# Mutating a minibinder against an Odoribacter TlpA family protein

A surface that places tryptophan rings beside both acidic and basic side chains poses a chemical problem: a partner must cover the rings without stranding the charges. The target here, a TlpA disulfide reductase family protein from Odoribacter, presented such a surface to an 86-residue minibinder. All structures and effects on binding were computed, and none was tested experimentally.

Target sequence: MAAQAPDFTLPTPDGGQVSLYSVKGKLKIIDFWASWCGPCRMENPNMVKLYDDFKDKGLAVISVSLDERKAAWTQAIQKDGMPWVHVSDLKGWKSEVVKLYNVDSVPCILVLDENNRILAKNIRAEKLRAFVEERLGK

Starting binder: QSFWGMSEDEQVELFEEALALLSRFPPMPRKMGEKLRKAFDKAIKSGSSKDLEKAIKLLEKMGKERGVLDSPMKKHIAKLRSLGNQ

In silico complex, binder last:
């Protein structure tokens, strides 16, 4: 896929603002999730390990939460040990990013190149790792 | 305390607990989440126990469809019904 991922700007947990395009990386992952989403929580450790292995090789991650309660969102980030960029407008399924990205379910990820072109959607676990290794090295 | 005497944050907590119970196994579909949220919103706005019972019945139906109408879900449904009858 060669489509350009549309930009968005959303709040961080401490009240700052971060845009997708401000997050720099040779390879970028957008991760749509929520604290209440069981399958999302089960996959988070895989993303943590992937990020740890590739953060210094050009991998960036931005997680977009569909939580509506800030406490639930931030507690899940801490419990699951996710040290990358996190944003949410706390509007759940009413969030404009859901429509902008046509998010049909959670978990949902997109993999982008450095110019925000969409390279893959909804690849996970070993397939995601292999995709990242192929592009960033082992 | 009745459902409508709770804060907005507390009402959303009850909704998100319902979502957590629905999404323990398969991915959470956008349309299911939107439909349940809309039913909760209608009950909140109308102040109607009839509308809250409709949202509860929708949750029960979704729990059956997803194979998660179990003890935790039934307990949450009973809590919601109790709050709606205060």
């Amino acid at each position: 896929m060669a489509a350009q991922a549309p930009d968005f700007t959303l709040p961080t947990p401490d009240g700052g603002q971060v845009s997708l395009y401000s997050v720099k990386g040779k390879l970028k992952i957008i991760d749509f999730w929520a604290s209440w989403c069981g399958p999302c929580r089960m996959e988070n450790p895989n993303m943590v390990k992937l990020y740890d292995d590739f953060k210094d090789k050009g991998l960036a991650v931005i997680s977009v939460s569909l939580d509506e309660r800030k406490a639930a969102w931030t507690q899940a980030i801490q419990k699951d040990g996710m040290p990358w960029v996190h944003v949410s407008d706390l509007k759940g399924w009413k969030s404009e990013v859901v429509k902008l990205y046509n998010v049909d379910s959670v978990p949902c990820i997109l993999v982008l190149d450095e110019n925000n072109r969409i390279l893959a959607k909804n690849i996970r676990a070993e397939k995601l790792r292999a995709f990242v290794e192929e592009r960033l090295g082992k | 305390q009745s459902f409508w005497g709770m804060s907005e944050d507390e009402q959303v907590e009850l909704f998100e607990e319902a979502l957590a119970l629905l999404s323990r196994f398969p991915p959470m579909p956008r349309k299911m989440g939107e439909k349940l949220r809309k039913a909760f919103d209608k009950a909140i706005k109308s102040g109607s126990s009839k509308d809250l019972e409709k949202a509860i019945k929708l949750l029960e139906k979704m729990g059956k469809e997803r194979g998660v109408l179990d003890s935790p879900m039934k307990k949450h449904i009973a809590k919601l019904r109790s709050l709606g009858n205060q």

The binder's first helix lay along target Trp36, Glu68 and Arg69. A loop then passed target Val106 and Pro107, and the second helix faced target Trp93 and Lys94. Each candidate carried mutations in the binder and was compared with the parent sequence, the best design up to that point. Only improvements were carried forward.

## Pro27 to Trp and Asp41 to Tyr

Pro27 rested on target Pro107, and Asp41 formed a salt bridge with target Lys94. With both replaced, the binder's predicted grip loosened greatly. No reliable bound structure emerged. Added bulk or the missing charge could have been responsible.

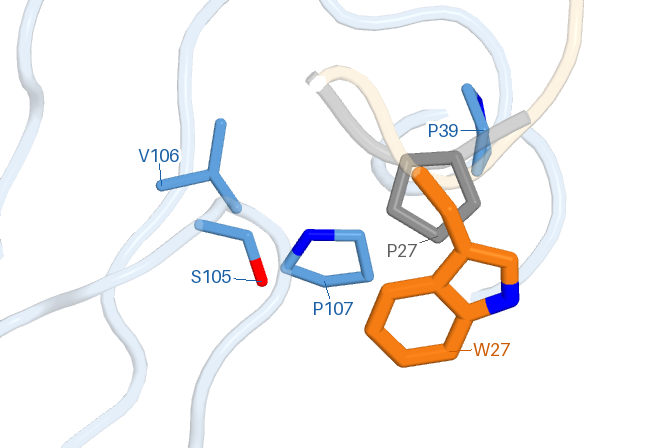
Pro27 to Trp, overlaid on the parent's pose near target Ser105, Val106 and Pro107, with the old side chain gray, the new one orange and target residues blue. The close-ups each come from a single predicted structure, whose polar contacts are dashed; the text goes by what most predictions agree on, which may be fewer bonds.

## Glu16 to Asp and Phe25 to Ile

Glu16 lay against target Trp36, Glu68 and Arg69 and hydrogen-bonded to the Glu68 backbone, despite nearby negative charges. Phe25 grazed target Pro39. The prediction was much worse binding, and the binder could not be placed with confidence. Aspartate may have been too short for that hydrogen bond, although the two mutations were not separated.

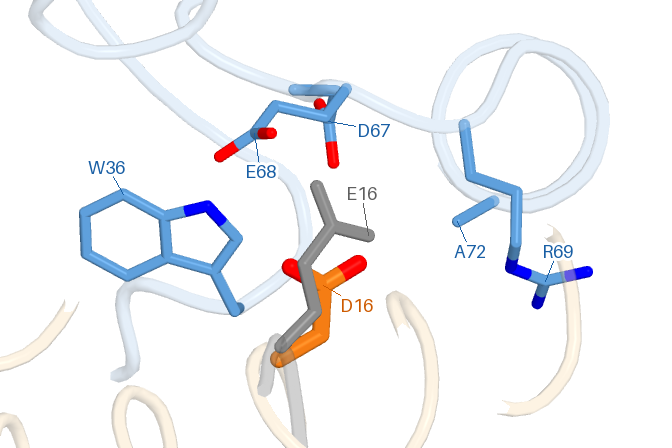
Glu16 to Asp beside target Trp36, Asp67, Glu68 and Arg69.

## Val12 to Ile and Phe15 to Tyr

Val12 packed against target Glu68 and Arg69, while Phe15 brushed Glu68. With these mutations, the complex was expected to be more stable, and the candidate became the parent sequence. Ile12 kept both contacts, and Tyr15 lightly touched target Trp93 as well as Glu68. Either small enlargement may have improved the fit.

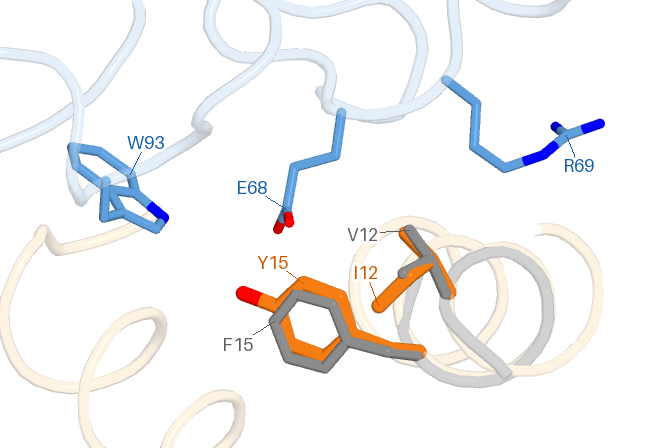
Val12 to Ile and Phe15 to Tyr near target Glu68, Arg69 and Trp93.

## Asp9 to Glu and Glu16 to His

Asp9 formed a salt bridge with target Arg69, and Glu16 bonded to the target's Glu68 backbone. Replacing both reduced predicted affinity. Glu9 made no stable contact, while His16 touched Glu68 and Arg69 without the hydrogen bond. Binder Ile12 and Glu13 also lost their packing, suggesting that this end of the helix was less well seated.

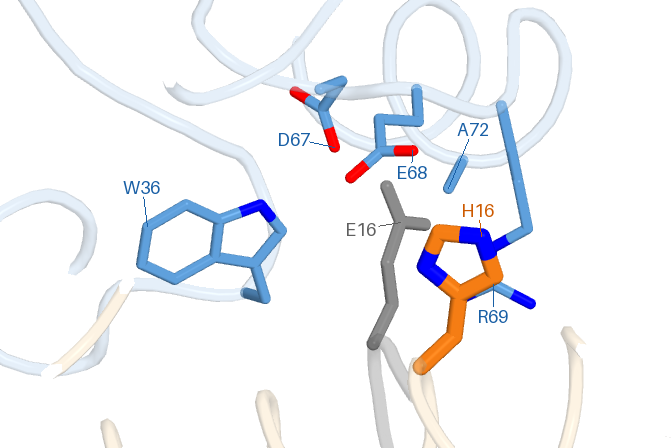
Glu16 to His beside target Trp36, Glu68 and Arg69.

## Asp9 to Tyr and Gly33 to Trp

Asp9 paired with target Arg69, and Gly33, in the second helix, only skimmed target Trp93. Altering them greatly weakened the modeled grip. Tyr9 lay on Arg69 without a salt bridge, and Trp33 reached target Trp36, Leu66, Trp93 and Val106. However, binder Ser23 lost its hydrogen bond to the Trp36 backbone and binder Arg30 left Trp93, so the new indole may have crowded the interface.

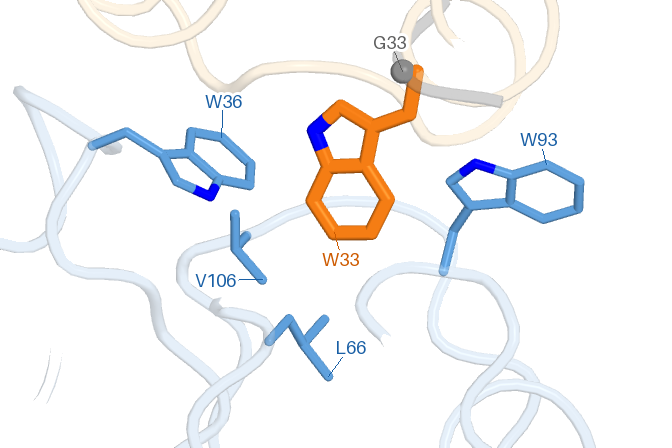
Gly33 to Trp among target Trp36, Leu66, Trp93 and Val106.

## Glu16 to Gly

Glu16 covered parts of target Trp36 and Arg69 while bonding to the Glu68 backbone. Much worse binding was judged likely for glycine. Gly16 had no lasting contact, binder Ile12 left Glu68, and binder Ser23 lost its bond to Trp36. Removing the side chain probably removed an anchor, and glycine also tends to destabilize helices.

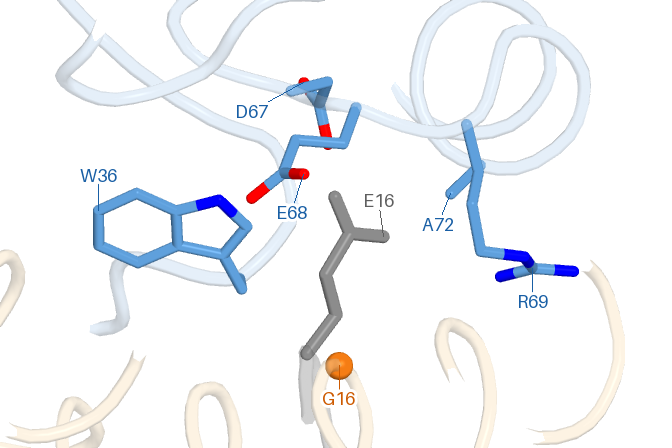
Glu16 to Gly near target Trp36, Glu68 and Arg69.

## Glu16 to Leu

The carboxylate of Glu16 bonded to the target backbone but sat close to acidic target Asp67 and Glu68. With leucine there, the complex was predicted to be less stable. Leu16 packed against Glu68 and Arg69, yet the hydrogen bond vanished, as did the one from binder Ser23 to target Trp36. Relieving charge repulsion apparently did not repay those losses.

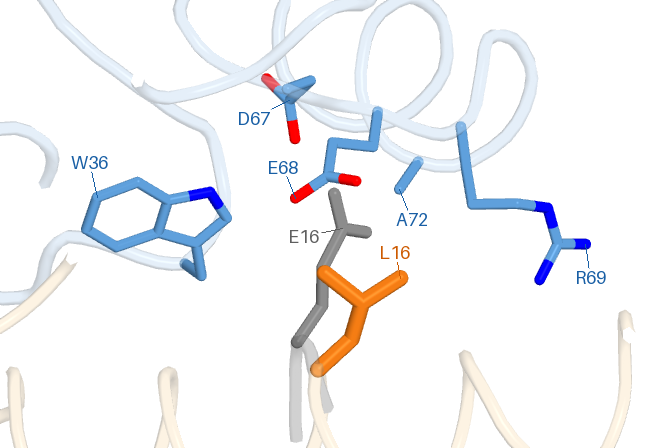
Glu16 to Leu beside target Asp67, Glu68 and Arg69.

## Ala20 to Val and Phe25 to Tyr

Ala20 sat against target Trp36, and Phe25 lay at the edge of target Pro39. This variant lowered the computed affinity. Both new residues kept those contacts, but binder Pro27 left target Pro107. Either larger side chain might have nudged the loop.

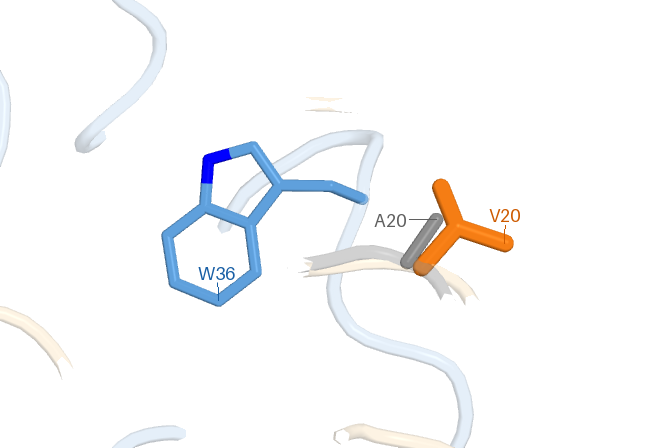
Ala20 to Val against target Trp36.

## Ser23 to Lys and Phe25 to Ser

Ser23 hydrogen-bonded to the backbone of target Trp36, and its own backbone bonded to that of target Gly38. Phe25 made glancing contact with target Pro39. Changing both sharply loosened the predicted hold, leaving no dependable complex. Lysine may have been too long for this close approach, though losing the Phe25 ring could also have mattered.

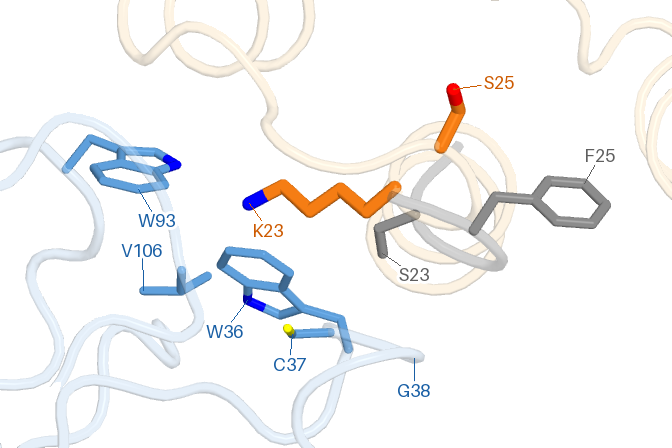
Ser23 to Lys and Phe25 to Ser near target Trp36, Cys37 and Gly38.

## Ser23 to Glu

Ser23, with its bonds to target Trp36 and Gly38, was next mutated alone. The forecast was far worse binding, again without a trustworthy pose. Since long side chains of both charges had fared badly, the position probably needed serine's small size or its hydroxyl.

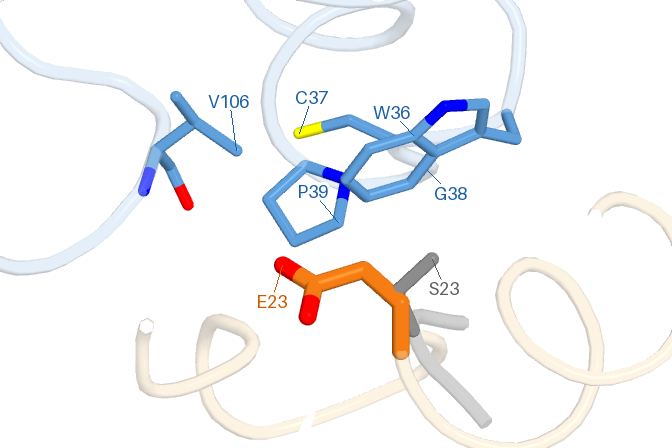
Ser23 to Glu beside target Trp36, Cys37 and Gly38.

## Tyr15 to His and Arg30 to His

Tyr15 brushed target Glu68 and Trp93. Arg30 stretched over target Trp93, Val98 and Asp104, sharing a backbone hydrogen bond with Asp104. With two histidines, the complex was expected to be far less stable, and its arrangement was uncertain. Histidine's inability to match arginine's reach was a plausible cause, but not an isolated one.

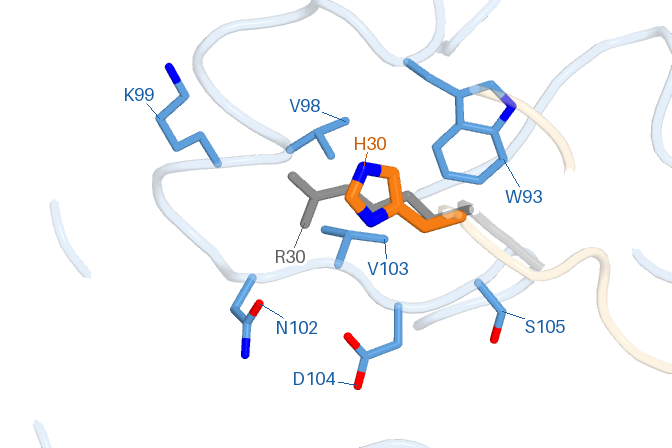
Arg30 to His near target Trp93, Val98 and Asp104.

## Leu19 to Met and Gly33 to Ile

Leu19 packed against target Trp36, and Gly33 lay just within reach of target Trp93. This pair strongly reduced predicted affinity. Met19 stayed on Trp36, and Ile33 touched both tryptophans. Binder Glu16 took over the salt bridge to target Arg69 from Asp9 but lost its bond to the target backbone. Bulk at position 33 may again have displaced the first helix.

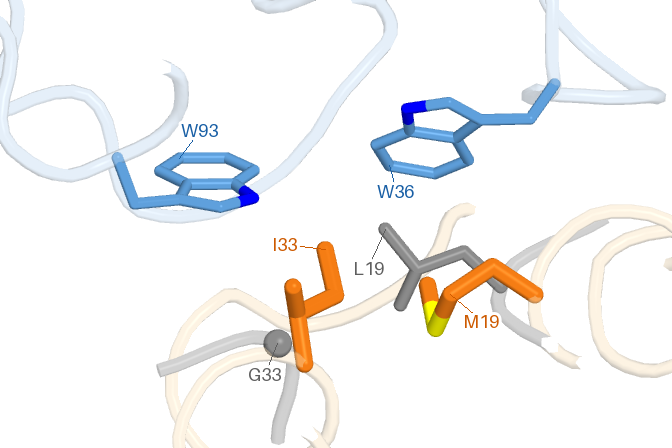
Gly33 to Ile and Leu19 to Met against target Trp36 and Trp93.

## Glu8 to Ser and Leu69 to Tyr

Neither Glu8, in the first helix, nor Leu69, in a binder loop, consistently touched the target. Mutating them tightened the predicted grip, and the candidate became the parent sequence. The new residues made no consistent contact either, so the interface offered no explanation.

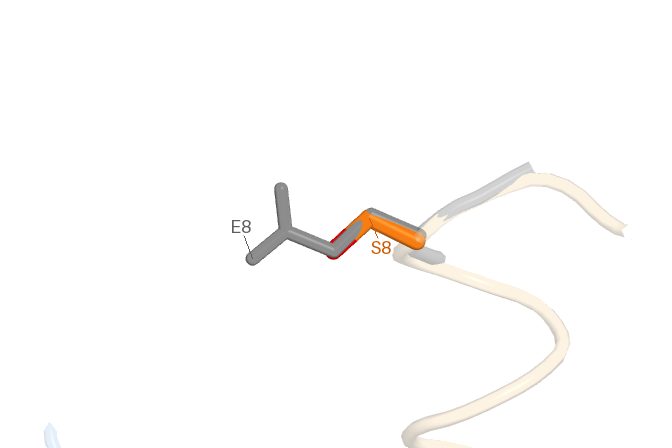
Glu8 to Ser, with no target residue close enough to be drawn.

## Glu34 to Tyr and Arg37 to Phe

Glu34 lay on target Trp93, and Arg37 formed a salt bridge with target Glu68. The aromatic pair was expected to bind much worse. Both rings kept packing against those partners and reached target Lys94, but the salt bridge disappeared, along with those from binder Asp9 and Asp41. Extra packing seemed a poor substitute for paired charges.

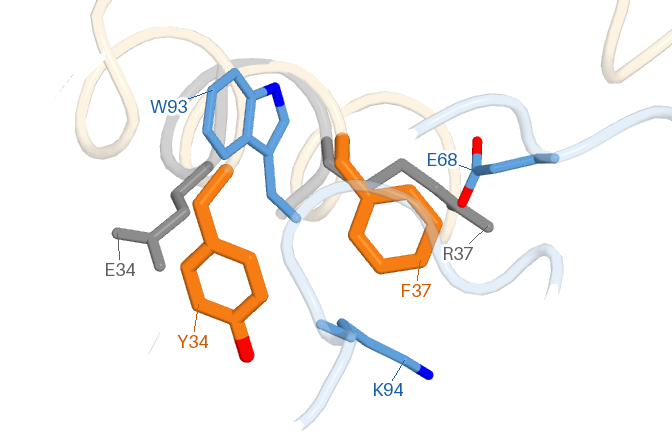
Arg37 to Phe and Glu34 to Tyr near target Glu68, Trp93 and Lys94.

## Glu16 to Tyr

In this parent, Glu16 added a salt bridge with target Arg69 to its Trp36 packing and Glu68 backbone bond. With tyrosine, the modeled complex was far less stable. Tyr16 kept the backbone bond, added another to target Asp67 and reached target Ala72. Yet binder Asp9 lost its salt bridge, Ile12 some packing and Ser23 a hydrogen bond, suggesting that the ring was accommodated at its neighbors' expense.

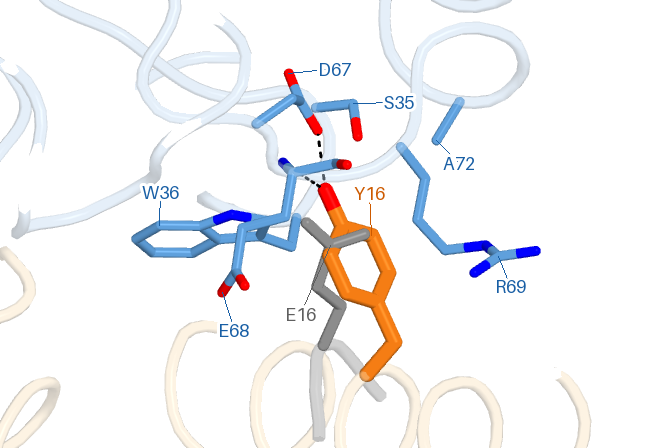
Glu16 to Tyr among target Trp36, Asp67, Glu68, Arg69 and Ala72.

## Pro26 to Glu

Pro26, in the loop after the first helix, only grazed target Pro39. Glutamate enhanced the predicted affinity, and this candidate became the parent sequence. Glu26 was equally peripheral, and binder Arg37 now lay near the like charge of target Lys94. These contacts did not explain the gain.

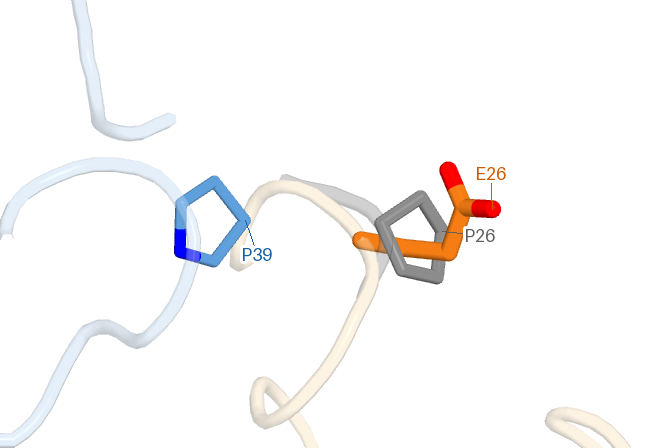
Pro26 to Glu near target Pro39.

## Pro27 to Glu and Gly33 to Ala

Pro27 rested on target Pro107, and Gly33 skimmed target Trp93. Altering both left the predicted grip about as it was, and neither mutation was kept. Glu27 hydrogen-bonded to target Ser105, and Ala33 packed against Trp93. Binder Arg30 lost a hydrogen bond to target Asn102, and binder Glu34 and Arg37 lost packing, so gains and losses may have canceled.

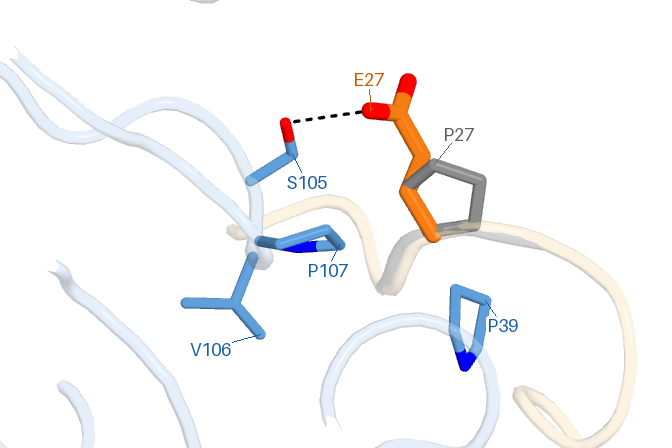
Pro27 to Glu beside target Ser105, Val106 and Pro107.

## Met28 to Leu and Asp41 to Asn

Met28 touched target Trp36 and Trp93 and shared a backbone hydrogen bond with target Val106. Asp41 paired with target Lys94. The prediction was essentially no change in binding, so the parent stood. Leu28 reproduced methionine's contacts, while Asn41 only brushed Lys94, suggesting that this salt bridge was dispensable.

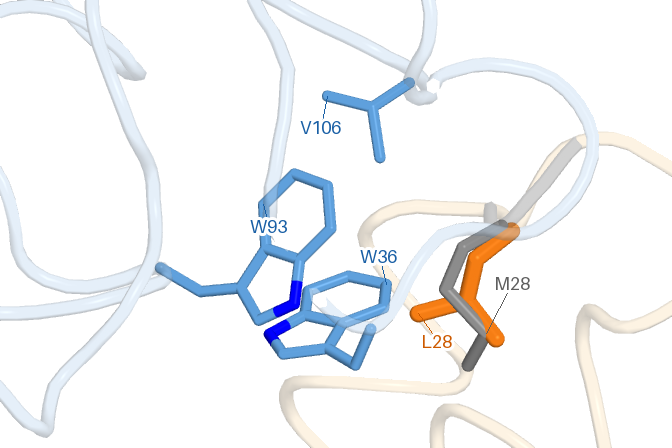
Met28 to Leu among target Trp36, Trp93 and Val106.

## Arg24 to His

Arg24 lay at the fringe of target Gly38 and Pro39. With histidine, the complex was predicted to be about as stable as before, and the parent was retained. His24 made the same light contacts, consistent with a minor role.

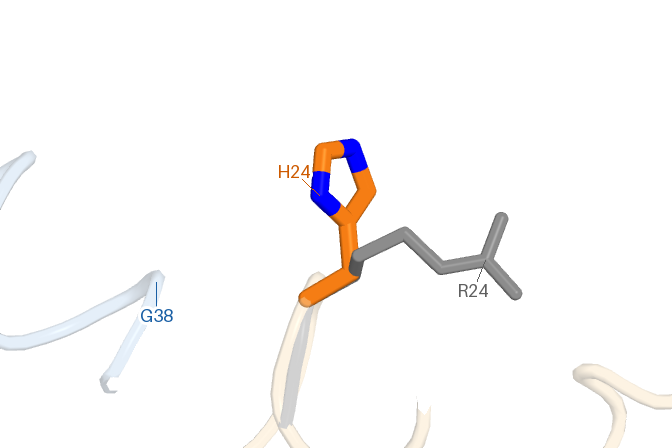
Arg24 to His near target Gly38.

## What the predictions favored

The best design combined Glu8 to Ser, Val12 to Ile, Phe15 to Tyr, Pro26 to Glu and Leu69 to Tyr. It was predicted to bind far better than the starting binder, through a confidently modeled interface.

Final binder: QSFWGMSSDEQIELYEEALALLSRFEPMPRKMGEKLRKAFDKAIKSGSSKDLEKAIKLLEKMGKERGVYDSPMKKHIAKLRSLGNQ

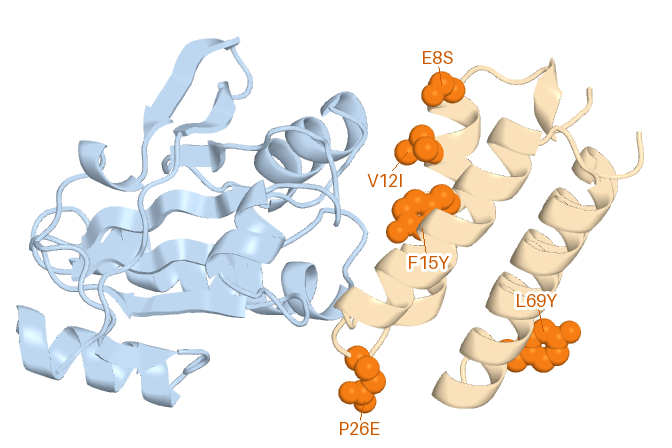
The final complex, with the target pale blue, the binder pale orange and the mutated side chains as orange spheres.

The gains came at or beyond the rim, while the central contacts were preserved. The clearest preferences were for glutamate at binder position 16, bonded to the target's Glu68 backbone, and small, polar serine at 23, bonded to the Trp36 backbone.

Evidence elsewhere came mostly from paired mutations and was less certain. The predictions favored nonpolar cover for target Trp36 from binder Leu19, Ala20 and methionine or leucine at 28, with the long Arg30 spanning target Trp93 to Asp104. They also favored complementary charges, with binder Asp9 facing target Arg69 and binder Arg37 facing target Glu68. They argued against long side chains at 23, anything much larger than alanine at 33, and aromatic rings that added contacts by sacrificing existing hydrogen bonds and salt bridges.